# A nanobody against an HPF/RaiA family protein

The starting design was a nanobody (VHH) set against an HPF/RaiA family ribosome-associated protein from Actinomycetes, using its framework and all three CDR loops.

Target sequence: MTALTEPTELSTPFTADDIALGGGYTQADRPLLADTLRQVTNRLARLSAPVEAEVSIKDRGSADTKTTLEVWVHGLPRMVATSSLADERAALNEVSAALVAQLNEASERREPMNNRQRRDTIRTS

Starting design: QVQLVESGGGLVQAGGSLRLSCAASGFPVSEFLNAWYRQAPGKEREWVAAITALLGSTRYADSVKGRFTISRDNAKNTVYLQMNSLKPEDTAVYYCNVMDLSGEDYSKDYWGQGTQVTVSA

Here is the predicted structure of the unmutated complex.
């Protein structure tokens, strides 16, 4: 009697579950990632564009831990944020905030300088 | 060389359904970020739906959520857009797009030539 019919074609907002797990992370890390990457996932959810994302961690558990978040948005160059913080929560918060800053900057740079200041120095046939 | 061929467009009454196909050759569709875009006359091209390469996750523009479904058949190397409950405002040329994630330059994306969808009142 508890049959769930969730074969819905409804889309879901972009969440941390849509971020692919690169090296160093496993499915057991999903709650940590959902909590720490909320800022970047909320920002990505507002885009009207295709998005792919991946998070990874190198040398996990050591003082040399390196956390990387990569994001591809159609129409924008690949965006990468890294953190060398040994505290994993702090590292994830740092890459989340850094990626949001890159996304905000990319939307500001789309047209402003190319149209006015850099047009004379960029020659295309 | 990636080539994309859209099909399945046509004329349909409001409330009807169509299924668009994007047959790819040259690369497996599963290795690319796949998307559908549309462009109505006199309007800018707008994103409609996407399915991700790494996880197969789907996302939709607000205007089509609950009505459209993107899917992928890796055996046929084809991406689909199932369009239900069609409205006149869905009238547009629909384009398939794939984006290669291996480069830093988005100029490596590929477009089909488009298929016309016309929804009559």
């Amino acid at each position: 009697m508890t049959a769930l019919t969730e074969p819905t074609e409804l889309s879901t907002p972009f969440t941390a579950d849509d971020i692919a797990l690169g090296g160093g992370y496993t499915q057991a890390d999903r709650p940590l990632l959902a909590d720490t990457l909320r800022q970047v996932t909320n920002r990505l959810a507002r885009l009207s564009a295709p998005v792919e994302a991946e998070v990874s961690i190198k040398d996990r558990g050591s003082a040399d831990t390196k956390t990387t978040l990569e994001v591809w948005v159609h129409g924008l160059p690949r965006m990468v944020a890294t953190s060398s913080l040994a505290d994993e929560r702090a590292a994830l918060n740092e890459v989340s905030a850094a990626l949001v800053a890159q996304l905000n900057e990319a939307s500001e740079r789309r047209e402003p300088m190319n149209n006015r200041q850099r047009r004379d120095t960029i020659r295309t046939s | 060389q990636v080539q994309l061929v859209e099909s399945g467009g046509g004329l349909v009454q409001a409330g009807g359904s169509l299924r668009l196909s994007c047959a790819a050759s040259g690369f497996p569709v599963s290795e690319f970020l796949n998307a559908w875009y549309r462009q109505a006359p006199g309007k800018e091209r707008e994103w409609v739906a996407a399915i991700t390469a790494l996880l197969g996750s789907t996302r939709y523009a607000d205007s089509v959520k609950g009505r459209f479904t993107i899917s992928r058949d890796n055996a046929k190397n084809t991406v689909y857009l199932q369009m239900n409950s069609l409205k006149p405002e869905d009238t547009a040329v629909y384009y398939c797009n794939v984006m290669d994630l291996s480069g830093e330059d988005y100029s490596k994306d590929y477009w089909g030539q488009g298929t016309q969808v016309t929804v009559s009142a």

Numbering is sequential along each chain rather than by an antibody scheme, and residues belong to the binder unless marked as the target's. L33, A35, Y37, W47 and A50 surrounded target P50. CDR2 lay along the target's acidic D18, E52 and E54, while CDR3 covered target W72 to R78. Nothing was tested in the laboratory: all structures and effects on binding are a model's predictions.

## CDR2 and the acidic strand

The first mutant was T52Y+R59V. T52 rested on target E52, while R59 lay against target F14 and hydrogen-bonded to the backbone of target L47 and A49. The modelled interface deteriorated. Tyrosine still met target E52, but valine found no lasting partner and the binder shifted, plausibly for want of arginine's anchoring bonds.

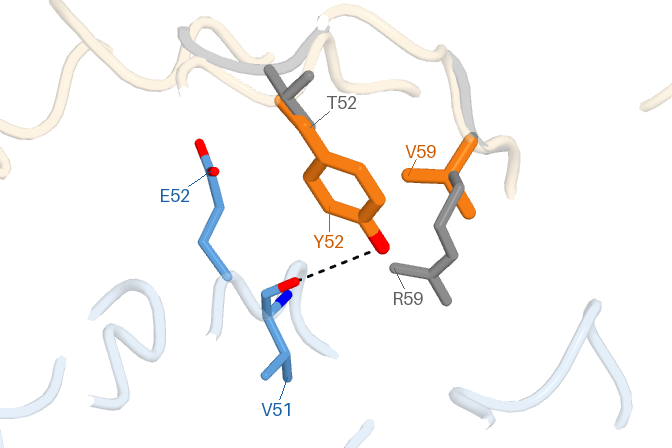
T52Y+R59V near target V51 and E52, with the old binder laid onto the new pose, old side chains in gray, new ones in orange and target residues in blue. These views use one predicted model apiece and draw its polar contacts as dashes; the discussion ignores those that don't recur across predictions.

A35V+T52K+L55V altered the contacts with target P50, target E52, and target D18 and A20, respectively. The predicted loss was large. The model could not place this binder reliably, so no contacts explain the result.

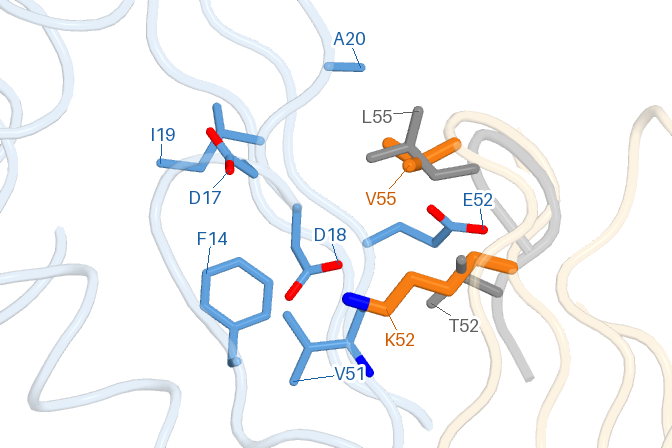
T52K and L55V beside target D18, A20 and E52.

A53R changed a CDR2 residue whose backbone hydrogen-bonded to target E52. It was predicted to improve binding and was carried forward. The backbone bond remained, no new contact appeared, and M99 left target W72. The contacts do not explain the gain, though a positive charge may suit this acidic surface.

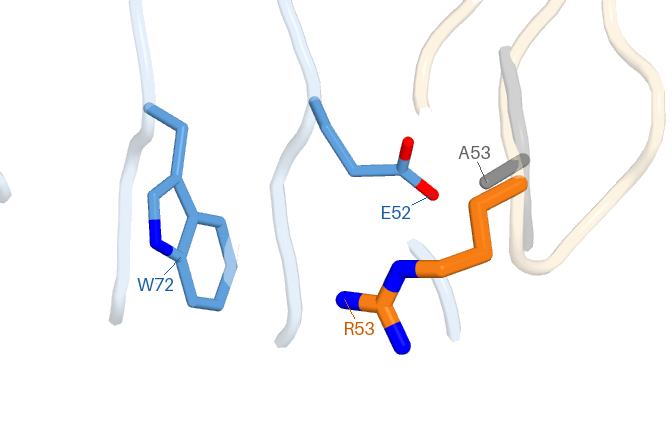
A53R with target E52 and W72.

## Around target H74 and P50

D105Y+D109Q removed two acids from CDR3. D105 only grazed target P77 and R78, whereas D109 hydrogen-bonded to target H74. By the model, this mutant was far less likely to bind than the best design so far. Tyrosine stayed peripheral, glutamine bonded to and lay against target H74, and Y106 lost target L76. Since the hydrogen bond survived, the missing negative charge near target H74 and R78 may have mattered.

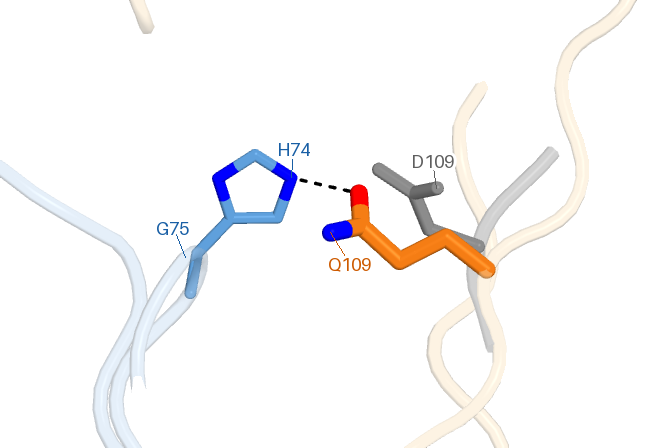
D109Q beside target H74 and G75.

In A50I+S57A, the original alanine touched target P50 and the serine hydrogen-bonded to target D18. The pair was predicted to impair binding severely, and no dependable pose emerged. Isoleucine may have crowded the proline, and alanine lacks serine's hydroxyl, but their effects cannot be separated.

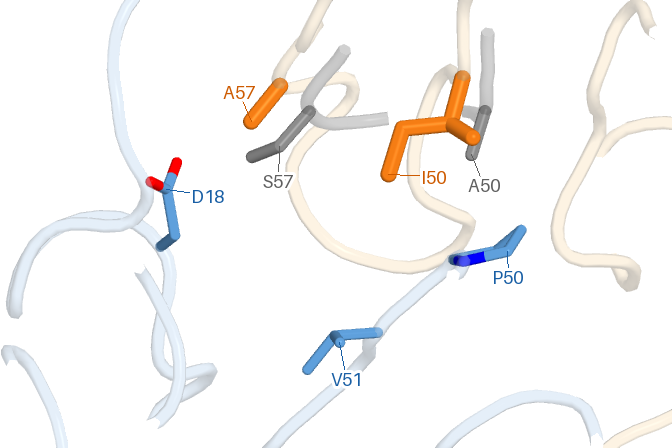
A50I+S57A with target D18, P50 and V51.

A35R+G103K put long, basic side chains where alanine met target P50 and glycine brushed target R78. A much weaker binder was expected, and its placement was uncertain. Both mutants that enlarged A35 fared badly, suggesting little room beside the proline, although each carried other swaps.

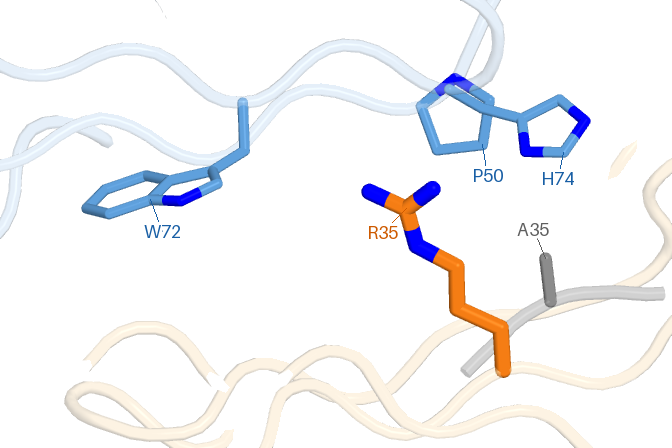
A35R near target P50, W72 and H74.

## The CDR2 tip and the CDR3 flank

L55Y+S107L replaced a leucine lying on target D18 and A20 and a serine with no regular partner. The result was a predicted loss. Tyrosine kept target A20 and bonded to the backbone of target L21, while L107 only skimmed the surface. R53 gained a salt bridge to target E52, but the binder moved and Y106 lost target L76 and P77, which perhaps outweighed the new bonds.

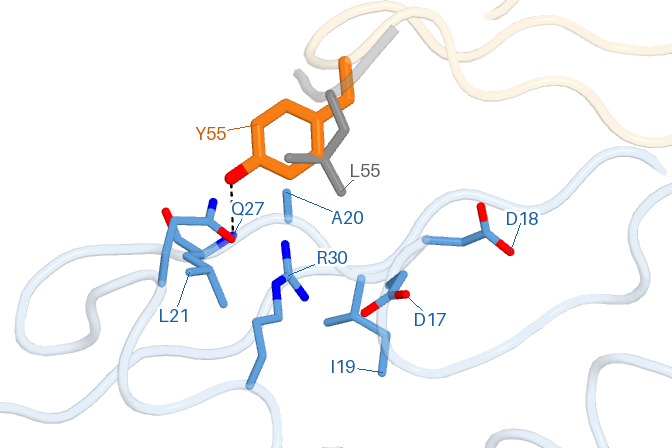
L55Y beside target D18, A20 and L21.

T52I+S57T+Y106N changed the contact with target E52, the hydrogen bond to target D18, and the ring covering target L76 and P77. The model made this mutant less likely to bind. Isoleucine still touched target E52, but T57 and N106 held nothing consistently. In the shifted pose, R59 traded its bond to target L47 for a salt bridge with target D18. Losing the ring's broad, nonpolar contact probably contributed.

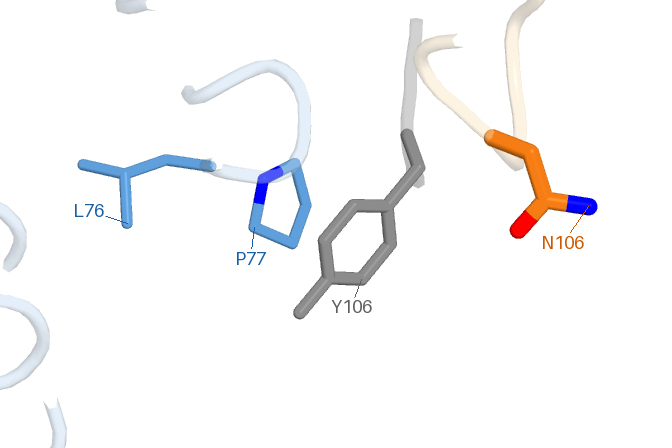
Y106N with target L76 and P77.

Next came L54K+S107P. L54 touched target A20, E52 and E54 and bonded through its backbone to target E52; S107 had no stable contact. The modelled interface improved, and both swaps joined A53R. Lysine kept the backbone bond and target A20 while forming a salt bridge with target E54, and R53 paired with target E52. Lysine plausibly suits these acids better than leucine, though proline, which only brushed target W72 and L76, may have helped by stiffening CDR3.

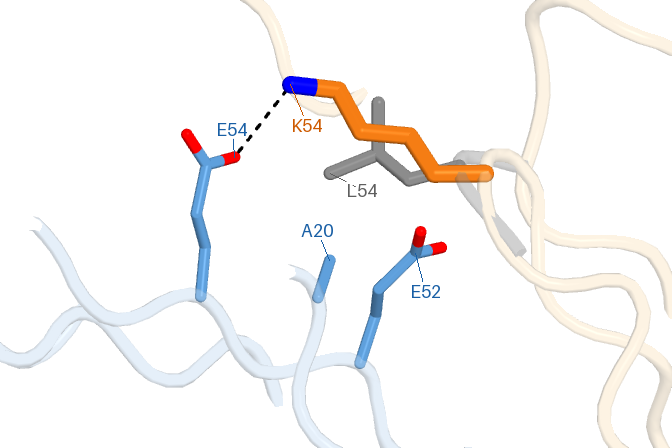
L54K with target A20, E52 and E54.

## Around target F14 and D18

T52P+R59L revisited the threonine on target E52 and the arginine holding target F14, L47 and A49. The modelled interface deteriorated sharply. Proline kept its neighbor and leucine met target F14 and V51, but arginine's hydrogen bonds were gone. K54 also lost its backbone bond, and L55 left target D18 and A20. Proline restricts the backbone and may have distorted CDR2.

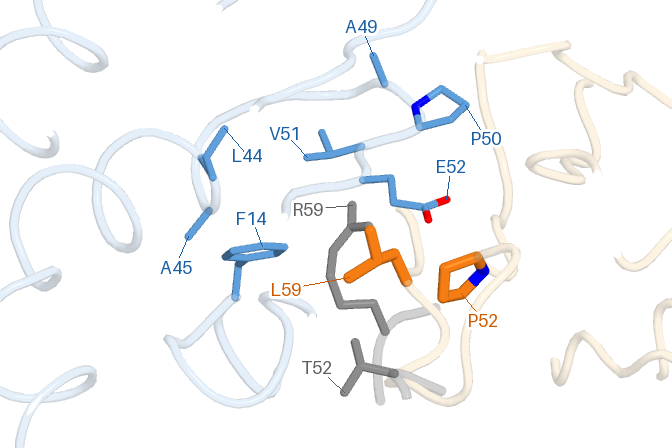
T52P+R59L near target F14, A49, V51 and E52.

L55G+R59K removed the side chain covering target D18, I19 and A20 and shortened that same arginine. Binding was predicted to suffer greatly. Glycine made no lasting contact. Lysine kept target F14 but bonded instead to the backbone of target T12 and P13, adding a salt bridge with target D18. Apparently these new bonds could not make up for the missing leucine, arginine's original bonds, or both.

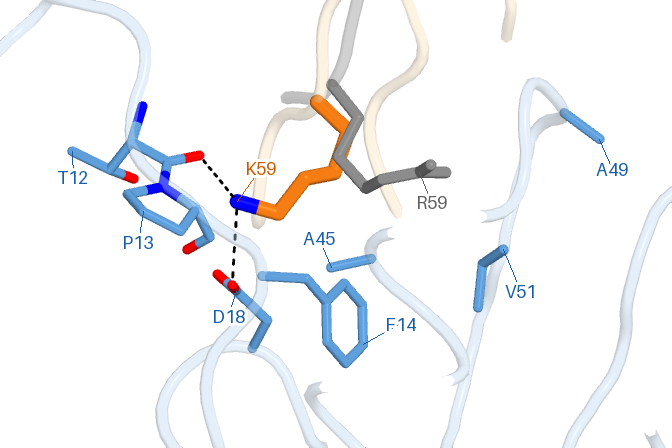
R59K among target T12, P13, F14 and D18.

A50W+L55D+M99F changed three nonpolar contacts: A50 on target P50, L55 on target D18 to A20, and M99 on target P50 and H74. This brought a large predicted loss, with no trustworthy pose to inspect. Crowding by the rings and repulsion between aspartate and target D18 are both possible causes.

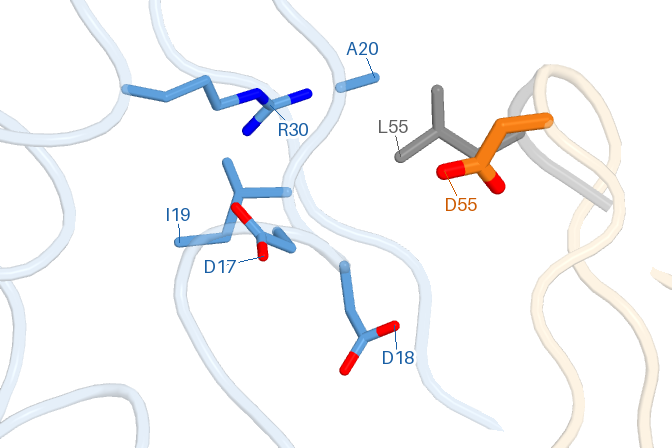
L55D near target D17, D18 and A20, with the mutant laid onto the earlier design's pose.

## CDR1, CDR3 and their neighbors

In N34S+D105G+D109E, the old N34 had no persistent target contact, D105 shared a backbone-to-backbone hydrogen bond with target R78, and D109 bonded to target H74. The mutant was expected to be a stronger binder and became the best design so far. Glycine preserved the backbone bond, glutamate both bonded to and pressed against target H74, and K65 left target S11. Extra reach with the charge retained may have helped at 109, but no swap was isolated.

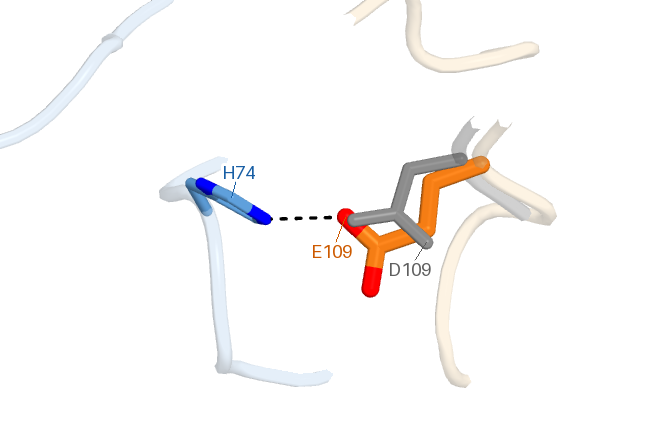
D109E beside target H74.

S34T added a methyl group at a CDR1 position that did not engage the target. Predicted binding was essentially unchanged, so serine stayed. K65 regained target S11, but threonine found no partner either, which probably explains the indifference.

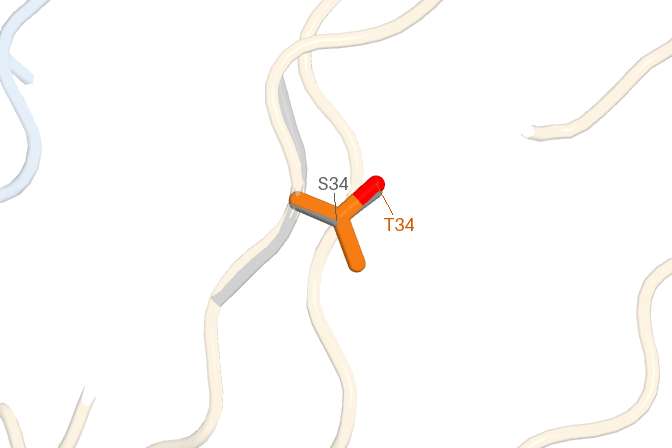
S34T, with no target residue close enough to be drawn.

S57A+L101Y+E109S altered the hydrogen bond to target D18, the leucine on target E52 and W72, and the glutamate holding target H74. By the model, binding became much less likely. Tyrosine kept target W72 and bonded to the backbone of target V73, but A57 and S109 scarcely reached their partners. R53's salt bridge to target E54 and G105's bond to target R78 also disappeared. Trimming two polar contacts probably cost more than tyrosine supplied.

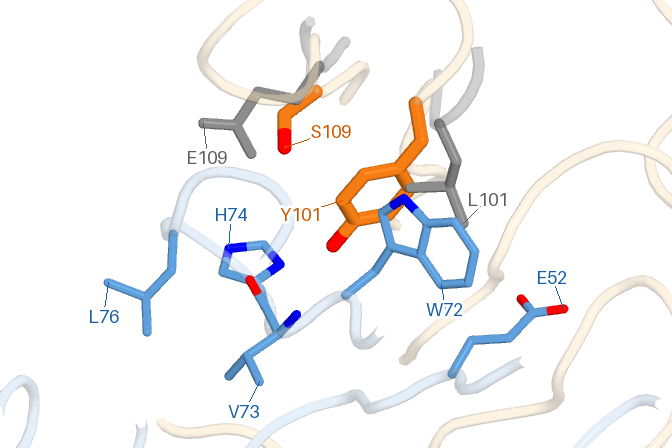
L101Y and E109S with target E52, W72, V73 and H74.

L33K+S57I+L101I replaced the leucine spanning target P50 to E52, the serine bonded to target D18, and the leucine on target E52 and W72. A steep predicted loss followed, and the model settled on no reliable arrangement. Burying a charge beside target P50 or losing the serine's bond could have contributed.

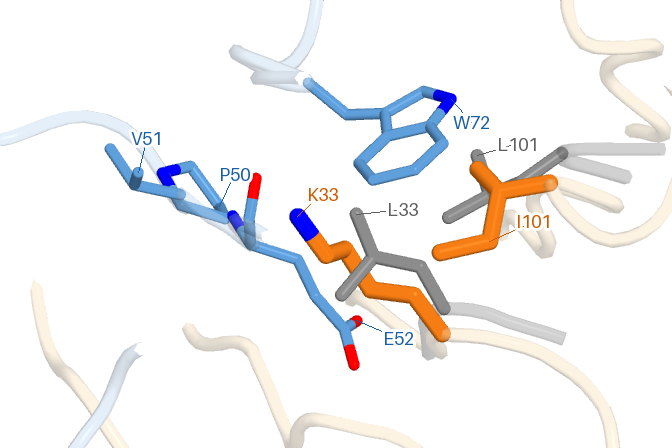
L33K and L101I near target P50, V51, E52 and W72.

T52R+G105D+Y106F changed the threonine on target E52, the glycine bonded to target R78, and the tyrosine across target G75 to P77. The mutant was expected to bind far more weakly. Arginine reached target F14, D18 and E52 and bonded to the backbone of target V51. D105 kept the backbone bond, while phenylalanine touched only target P77. The binder shifted and K54 lost its hold on target A20, E52 and E54, suggesting that arginine gained contacts at its neighbor's expense.

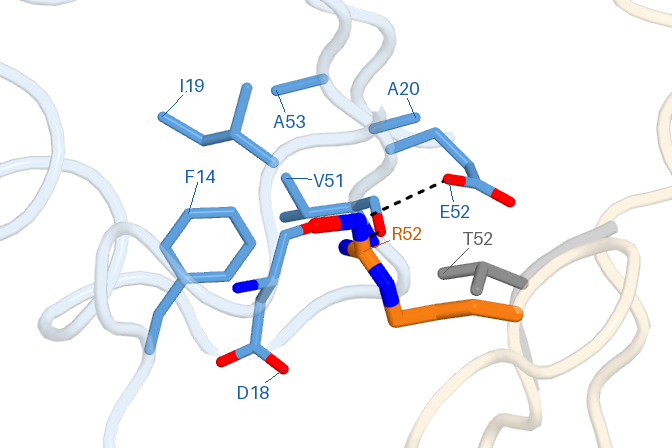
T52R among target F14, D18, V51 and E52.

## The interface as a whole

The best design overall carried N34S+A53R+L54K+D105G+S107P+D109E. Its interface was modelled with confidence, and it was predicted to be a far stronger binder than the start.

Final design: QVQLVESGGGLVQAGGSLRLSCAASGFPVSEFLSAWYRQAPGKEREWVAAITRKLGSTRYADSVKGRFTISRDNAKNTVYLQMNSLKPEDTAVYYCNVMDLSGEGYPKEYWGQGTQVTVSA

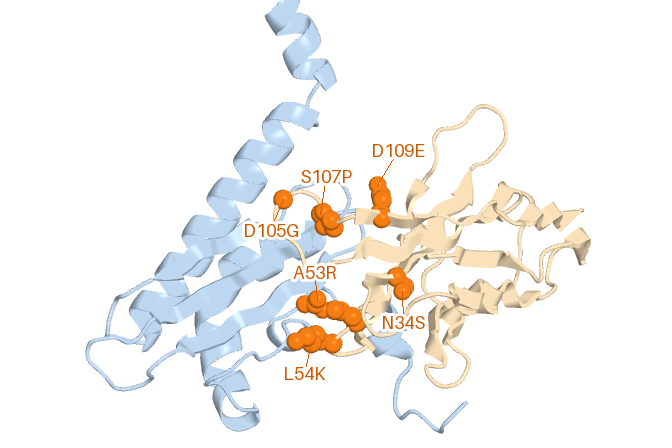
The final complex, with the target in pale blue, the binder in pale orange and side chains that differ from the start as orange spheres.

The predictions favor a snug, largely nonpolar seat for target P50, with small A35 and A50 among L33, Y37 and W47. They favor positive side chains at binder positions 53 and 54 facing target E52 and E54, supported by compact T52, nonpolar L55, the S57 hydroxyl at target D18, and R59 bonded to the target backbone. In CDR3, they favor leucine at 101 on target W72, tyrosine at 106 over target G75 to P77, and an acid at 109 beside target H74.

They argue against bulk around target P50, replacing T52, L55 or R59, and stripping the polar contacts at 57 and 109. These warnings all come from combined swaps, so blame on any one position is tentative. Positive charge appeared useful only in particular places, and added contacts did not rescue mutants that displaced the binder.